# Side-chain changes in an antibody Fv directed at a Bacteroidota/Chlorobiota cytoplasmic protein

The target was a cytoplasmic protein from the Bacteroidota/Chlorobiota group.

Target sequence: MDKQILIDLVTKRMPFGKYKGKLLCDIPEHYLVWMHGQGFPEGKLGMWLHTLYEIRLNGLEDILRELRRNY

Starting heavy (HC) and light (LC) chains, each numbered sequentially: VH: EVQLVQSGAEVKKPGSSVKVSCKASGGTLGLYYYSWVRQAPGQGLEWMGGILPPEDWKNYAQKFQGRVTITADESTSTAYMELSSLRSEDTAVYYCARLILDPGGDLIWGQGTLVTVSS VL: NFMLTQPHSVSESPGKTVTISCTRSSGSIGSNFVYWYQQRPGSAPTTVIYRTTKRASGVPDRFSGSIDSSSNSASLTISGLKTEDEADYYCQSGDSSLSVIVFGGGTKLTVL

Predicted structure:
């Protein structure tokens, strides 16, 4: 896993669903928890959403706020 | 499988500094958050701070702010914790632990490094 | 910051079930993952439960983790208690607002 994933979380947007068009890092936590229960999508989007879920639930989300200022 | 291998025990005098290493053996540091946790004799676990090496993003517990410096060297796959102005109450076993940010999610502990501060 | 409060000690007989609590003082227990570590005397901690409910590799299924929103606590439950389960147990969680990690005070489990 490399740091490009973190950059993607603050630059890429949700491609479908209730939060289509929102930056991945702006997706509400309750939605991530729900998606985790249903299973994340396959491919890069699933990897991104799972990484975001881990960051939020480990209390590390300030890294995303710092990165967002730079990208 | 990656293991966290720490540097050996140290005996230090009050007022000096100690730098403990933590090598990610069998791999790289990768995209993981590395925490430093200490345990004084007969006491519980106490978080000191941590680092996300790819971003050089660091956090310190307020108690240690100003005395602790956490760094990482990706070329040697090694994280470091340096504690300055040592006192006798800093006598403890110092652990590094890896917080995994990928789907695997396991926290892996190093073996610990005993630091003894004695006059 | 919040605190995680654990009982200082618990004890129970072999074959029985014990539950170790971990109560969060402010904010929701469900806001961050809860981890549980086992530490035997003279050894480094090892992970028993990660991400609140998941057992680490090699951990028997008689160990389980859960949360209870009404008491704002997490629990480590050990069923079919064995003498080798005698150890210190620590819970840990994060504080998203400060990007810090918080440990509970630890619980000494005695198997009588």
């Amino acid at each position: 896993m490399d740091k490009q994933i973190l950059i993607d979380l603050v630059t890429k947007r949700m491609p479908f669903g209730k939060y289509k068009g929102k930056l991945l890092c702006d997706i509400p936590e309750h939605y991530l928890v729900w998606m985790h229960g249903q299973g994340f999508p396959e491919g890069k989007l699933g990897m991104w959403l799972h990484t975001l879920y881990e960051i939020r639930l480990n209390g590390l989300e300030d890294i995303l706020r710092e990165l967002r200022r730079n990208y | 499988e990656v293991q966290l291998v720490q540097s050996g025990a140290e005996v230090k005098k009050p007022g000096s500094s100690v730098k403990v290493s933590c090598k990610a053996s069998g791999g790289t540091l990768g995209l993981y958050y590395y925490s430093w946790v200490r345990q004084a004799p007969g006491q519980g676990l106490e978080w000191m701070g941590g680092i996300l090496p790819p971003e050089d993003w660091k956090n310190y517990a307020q108690k240690f702010q100003g005395r602790v410096t956490i760094t990482a060297d990706e070329s040697t796959s090694t994280a470091y914790m340096e504690l300055s102005s040592l006192r006798s109450e800093d006598t403890a076993v110092y652990y590094c632990a890896r917080l995994i940010l990928d789907p695997g999610g396991d926290l892996i502990w190093g073996q610990g490094t005993l630091v003894t501060v004695s006059s | 910051n919040f605190m995680l409060t654990q009982p200082h000690s618990v004890s129970e007989s072999p074959g029985k079930t014990v539950t170790i609590s971990c109560t969060r003082s402010s904010g929701s227990i469900g806001s961050n993952f809860v981890y549980w570590y086992q530490q035997r005397p003279g050894s480094a901690p090892t992970t028993v439960i990660y991400r609140t409910t998941k057992r680490a590799s090699g951990v028997p299924d008689r160990f389980s983790g859960s949360i209870d929103s009404s008491s704002n606590s997490a629990s480590l439950t050990i069923s079919g208690l064995k003498t080798e389960d005698e150890a210190d147990y620590y819970c840990q969680s994060g504080d998203s607002s400060l990007s810090v990690i918080v440990f509970g005070g630890g619980t000494k489990l005695t198997v009588l």

All structures and binding effects described here were predicted by computation, and none was measured.

## 1. LC Gly94Asn

Following LC Gly94Asn, the predicted complex was less stable than that of the starting design, which remained the reference. This CDR-L3 glycine had only grazed target Asn58. The mutant could not be placed reliably on the target, so the contacts offered no explanation.

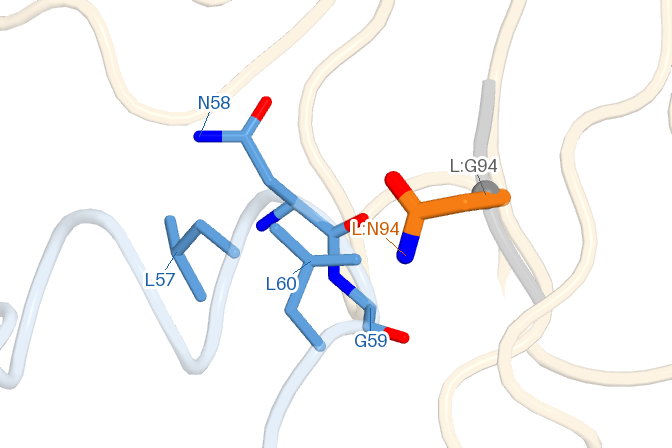
LC Gly94Asn overlaid on the reference pose near target Leu57 to Leu60, with the old side chain gray, the new one orange and the target blue. In every panel, a dashed line is a polar contact in that particular model; some don't hold up in repeat predictions, and the text doesn't count them.

## 2. HC Glu55Ile and LC Ser96Arg

With HC Glu55Ile and LC Ser96Arg, the modelled association seemed to improve greatly. In CDR-H2, isoleucine gave up the glutamate's salt bridge to target Lys3 and its contact with Ile63, but still lay against Lys3, Leu6 and Leu67, a largely nonpolar patch. Nearby, HC Trp57 exchanged its hydrogen bond to target Glu66 for packing.

In CDR-L3, where serine had scarcely reached the target, arginine formed a salt bridge with target Glu29, hydrogen-bonded to the Arg56 backbone and rested on Gly59. Either change could have supplied the gain, and both entered the new reference.

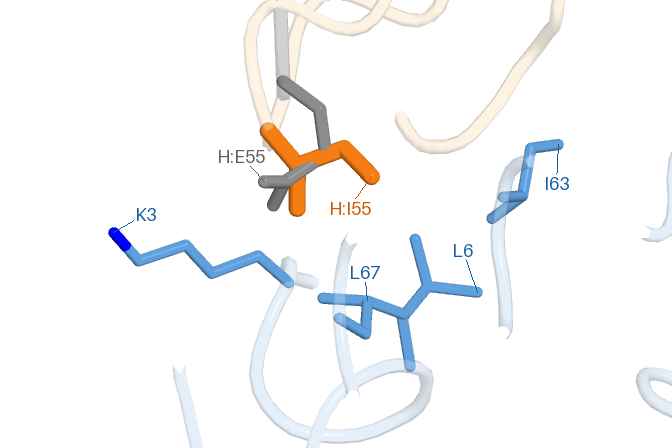
HC Glu55Ile with target Lys3, Leu6, Ile63 and Leu67.

## 3. HC Ile100Val

The binder bearing HC Ile100Val was predicted to perform like the reference. The shorter CDR-H3 side chain kept its contact with target Asn58 but lost Leu60, which suggested that the extra carbon contributed little. The change was not retained.

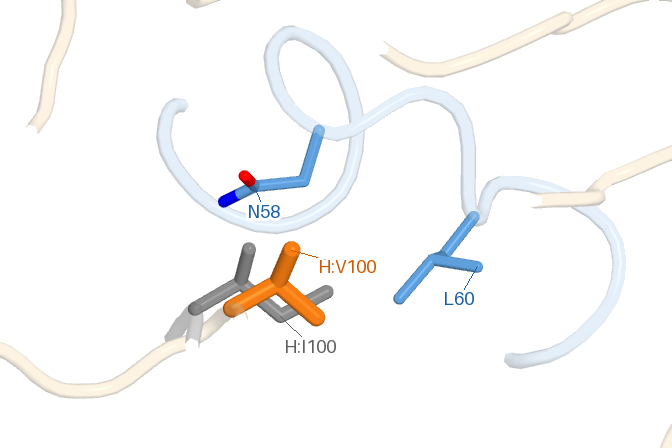
HC Ile100Val with target Asn58 and Leu60.

## 4. HC Ile55Arg, HC Asn59Tyr, LC Ser31Gly and LC Arg96Phe

Per the model, combining HC Ile55Arg, HC Asn59Tyr, LC Ser31Gly and LC Arg96Phe probably impaired recognition severely, and the reference stood. No dependable binding geometry emerged. Phenylalanine could not reproduce the salt bridge from LC Arg96 to target Glu29, and HC Arg55 would have brought positive charge toward target Lys3. Both were plausible costs, though inseparable from the two more peripheral changes.

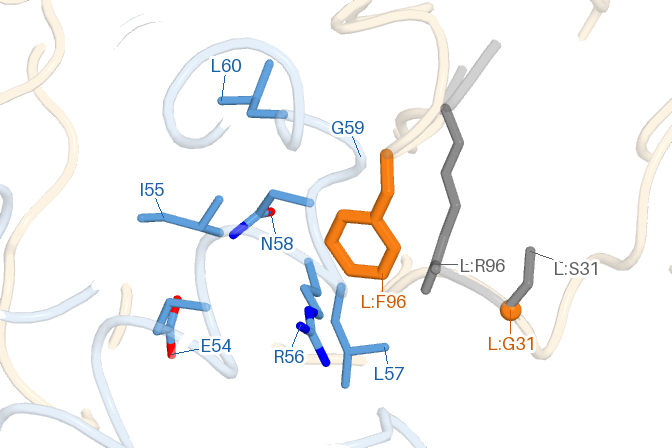
LC Arg96Phe and Ser31Gly overlaid on the reference pose, with target Glu54 to Leu60.

## 5. LC Gly94Tyr

Following LC Gly94Tyr, the computed complex was less stable. Unlike glycine, tyrosine packed against target Asn58 and hydrogen-bonded to it. However, packing was lost between LC Arg96 and target Gly59, LC Ser99 and target Asp62, and HC Leu52 and target Leu6. The bulky ring may have made its contacts at the expense of others, and it was not kept.

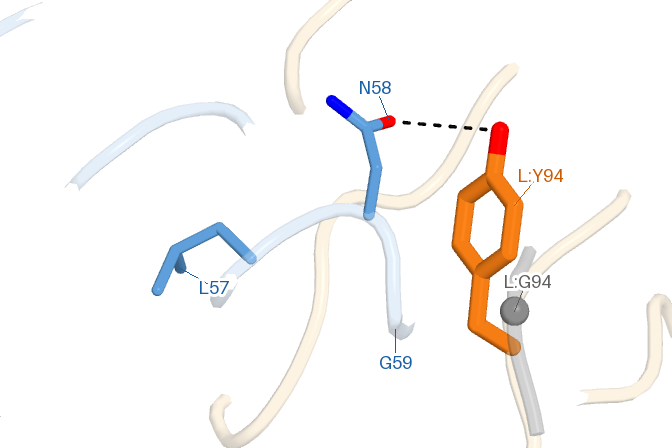
LC Gly94Tyr with target Leu57, Asn58 and Gly59.

## 6. HC Pro54Glu and LC Ser31Trp

With HC Pro54Glu and LC Ser31Trp, the predicted association seemed to deteriorate sharply. Glutamate lay against target Lys3 as proline had, without forming a salt bridge, while tryptophan stayed at the margin. HC Leu31 lost target Ile5, and HC Leu52 and Ile55 both lost target Leu6. Replacing a rigid proline with an acid near target Asp2 may have unsettled CDR-H2, although the tryptophan could also have contributed. Neither change was kept.

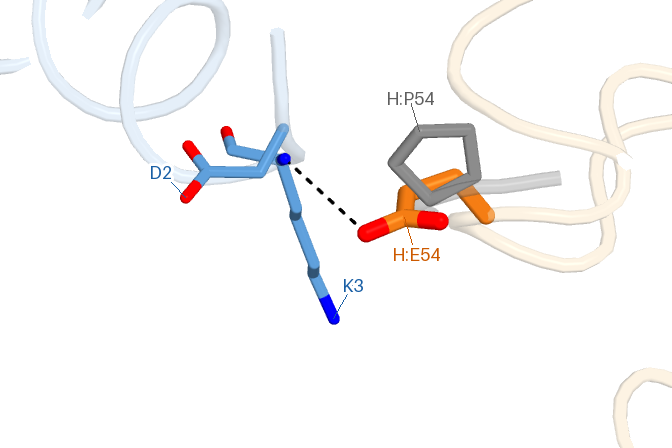
HC Pro54Glu with target Asp2 and Lys3.

## 7. HC Trp57His, LC Arg51Asp, LC Arg96Asp and LC Ser99Met

The binder bearing HC Trp57His with LC Arg51Asp, Arg96Asp and Ser99Met fell far below the reference in the predictions and was set aside. Its position on the target was uncertain. In the reference, LC Arg51 and Arg96 had paired with target Glu54 and Glu29, respectively, so aspartates probably turned attraction into repulsion. The mutant also put at risk the broad packing of HC Trp57 across target Leu60, Asp62, Ile63 and Glu66, and the hydrogen bonds of LC Ser99.

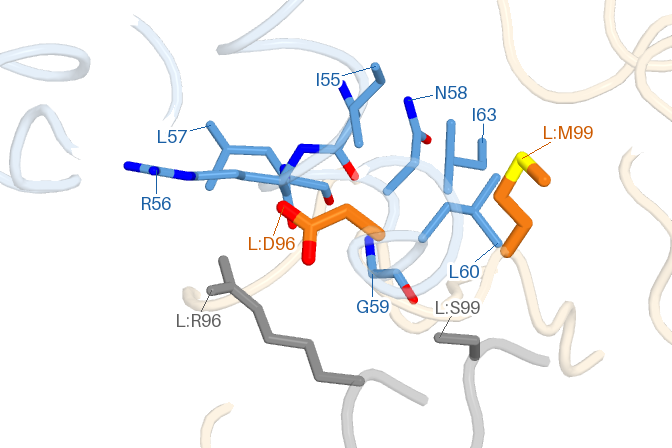
LC Arg96Asp and Ser99Met overlaid on the reference pose, with target Ile55 to Leu60 and Ile63.

## 8. HC Asp102Gly

Per the model, HC Asp102Gly probably enhanced recognition. The CDR-H3 aspartate had brushed target Glu54, and glycine made only glancing contacts with target His50, Thr51 and Glu54. Removing an acid beside another acid may have relieved repulsion, or glycine may have let the loop relax. Elsewhere, HC Leu31 and Pro54 gained contact with target Asp2, while HC Leu31 left target Met1. This mutant became the reference.

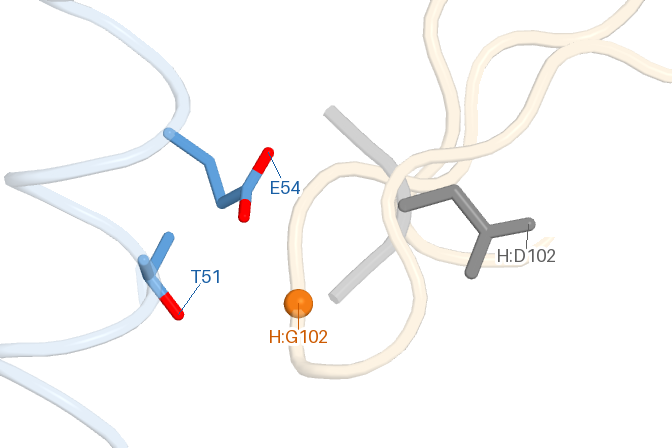
HC Asp102Gly near target Thr51 and Glu54, with the earlier binder overlaid on the mutant's pose.

## 9. HC Leu52Pro and LC Leu98Arg

Following HC Leu52Pro and LC Leu98Arg, the predicted complex was much less stable. HC Leu52 had spanned target Leu6 and Ile63, whereas proline reached only Ile63 and may also have strained CDR-H2. LC residue 98 merely skirted target Asp62 in either form. The contacts thus pointed to the proline without isolating it, and both changes were dropped.

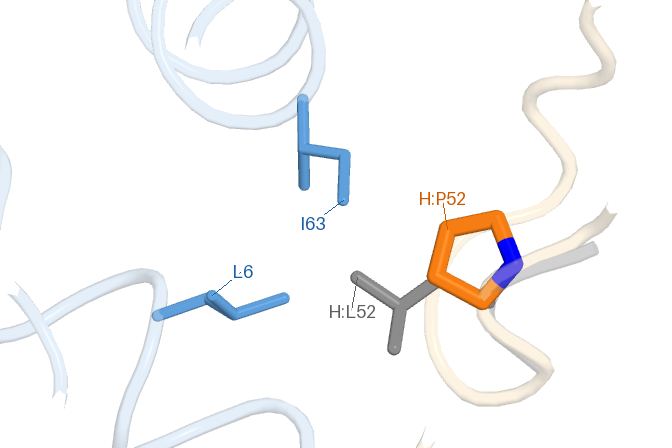
HC Leu52Pro with target Leu6 and Ile63.

## 10. LC Lys54Glu

With LC Lys54Glu, the modelled association seemed to hold. Neither residue at this CDR-L2 position made a persistent target contact, which probably explained why charge reversal was tolerated. The reference kept its lysine.

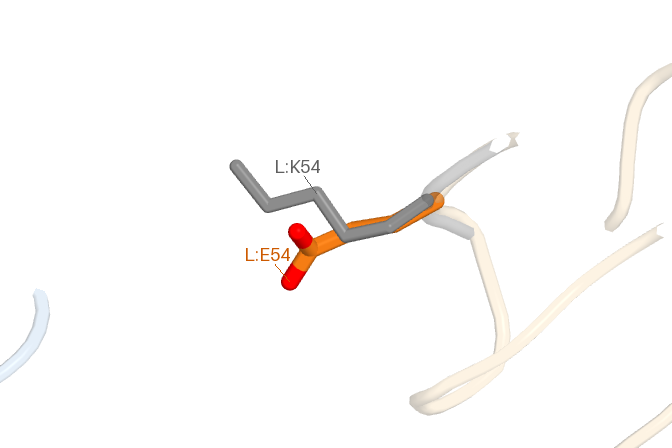
LC Lys54Glu, with no target residue near enough to be drawn.

## 11. LC Gly94Asn and LC Ser99Asp

The binder bearing LC Gly94Asn and Ser99Asp was predicted to underperform the reference, which was retained. Asparagine packed against target Asn58 and hydrogen-bonded to its backbone. Aspartate, however, forfeited the serine's hydrogen bonds to the backbone of target Glu61 and Asp62, and put a negative charge beside Asp62. That repulsion was a likely cost, although the asparagine had also been unfavorable alone.

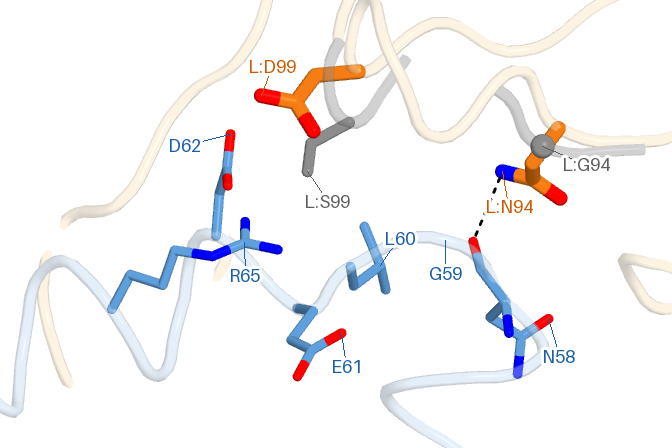
LC Ser99Asp and Gly94Asn with target Asn58 to Asp62 and Arg65.

## 12. LC Ser31Thr

Per the model, LC Ser31Thr probably left recognition intact. Both small CDR-L1 residues only skimmed target Glu29 and Leu57, so the added methyl group apparently had little to engage. The reference was unchanged.

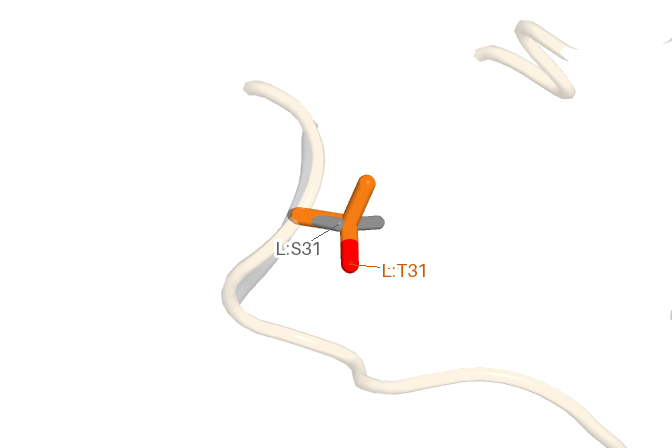
LC Ser31Thr, with no target residue within drawing distance.

## 13. LC Asn32Gly

Following LC Asn32Gly, the computed complex was about equally stable. CDR-L1 lost a hydrogen bond to the backbone of target Leu57, while HC Leu101 gained contact with target Glu54. The bond appeared dispensable or compensated, and the change was not carried forward.

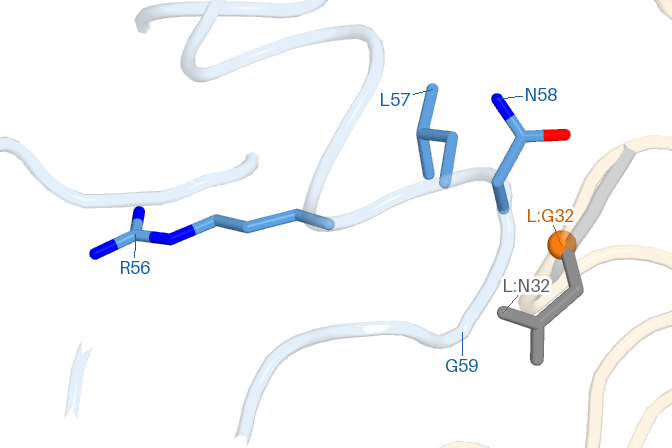
LC Asn32Gly with target Arg56 to Gly59.

## 14. HC Leu29Ser, HC Ile100Gly, LC Asn32Ser and LC Gly94Asn

With HC Leu29Ser, HC Ile100Gly, LC Asn32Ser and LC Gly94Asn, the predicted association seemed to improve, and all four entered the reference. LC Asn94 now hydrogen-bonded to the backbone of target Leu57 and Gly59 and lay against Asn58, while LC residue 32 gave up its bond to target Leu57. HC residue 29 remained without steady contact, and HC residue 100 remained marginal.

Elsewhere, HC Gly102 gained a backbone hydrogen bond with target Glu54, and HC Ile55 reached target Ile63. Against this, HC Leu31 and Leu52 lost some packing, and framework HC Glu74 approached the like-charged target Asp2. Since LC Asn94 had appeared in two poorer mutants, its value probably depended on context. Smaller residues at HC 100 and LC 32 may have made room for it, but no mutant isolated this effect.

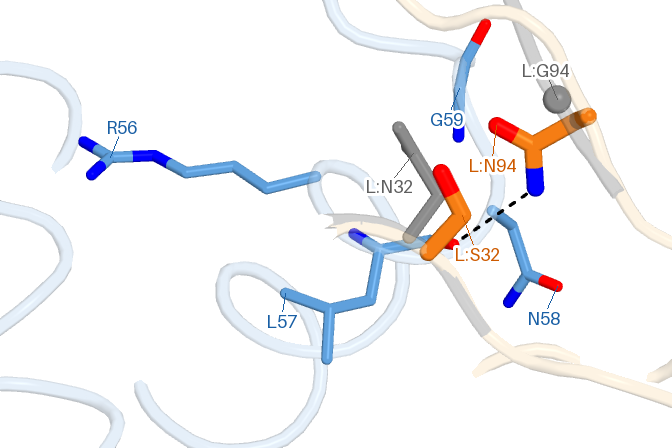
LC Gly94Asn and Asn32Ser with target Arg56 to Gly59.

## 15. HC Gly30Ser

The binder bearing HC Gly30Ser performed like the reference in the predictions. The CDR-H1 backbone hydrogen bond to target Asp2 gave way to faint contacts with Asp2 and Ile5, perhaps offset by renewed packing of HC Leu31 against target Asp2. Glycine was retained.

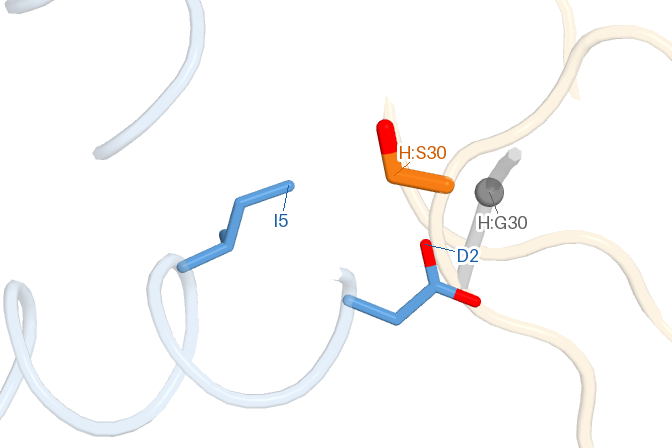
HC Gly30Ser with target Asp2 and Ile5.

## The final design and the target's preferences

Mutant 14 was the best overall and was predicted to bind far better than the starting design. It carried HC Leu29Ser, Glu55Ile, Ile100Gly and Asp102Gly, together with LC Asn32Ser, Gly94Asn and Ser96Arg.

Final sequences: VH: EVQLVQSGAEVKKPGSSVKVSCKASGGTSGLYYYSWVRQAPGQGLEWMGGILPPIDWKNYAQKFQGRVTITADESTSTAYMELSSLRSEDTAVYYCARLGLGPGGDLIWGQGTLVTVSS VL: NFMLTQPHSVSESPGKTVTISCTRSSGSIGSSFVYWYQQRPGSAPTTVIYRTTKRASGVPDRFSGSIDSSSNSASLTISGLKTEDEADYYCQSNDRSLSVIVFGGGTKLTVL

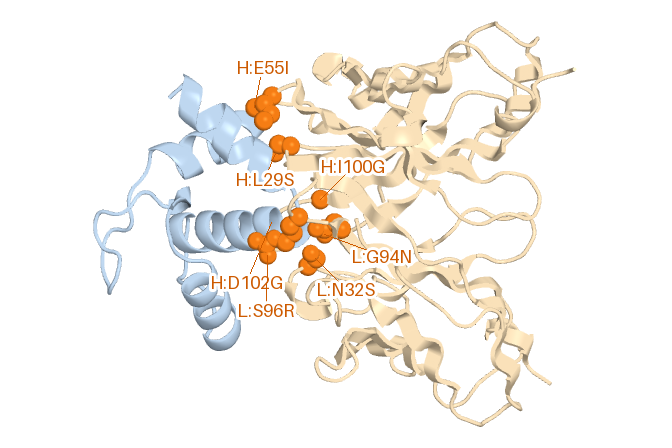
The final complex, with the target pale blue, the binder pale orange and side chains differing from the start as orange spheres.

The predictions favored nonpolar HC residues over target Leu6, Leu60, Ile63 and Leu67, a surface covered by HC Leu31, Tyr33, Leu52, Ile55, Trp57 and Leu101. They also favored arginines facing the target's acids, with LC Arg51 at target Glu54 and LC Arg96 at target Glu29 and Glu61. Target Leu57 to Gly59 was held by the aromatic LC Phe33 and Tyr35 and by neutral hydrogen-bonding residues, namely LC Ser99 and, only alongside its accompanying changes, LC Asn94.

Glycine was preferred to aspartate at HC 102, the only gain traced to a single change, and a bulky ring was disfavored at LC 94. Combined changes argued less directly against acids at LC 51, 96 and 99, charged residues at HC 55, and adding or removing proline in CDR-H2.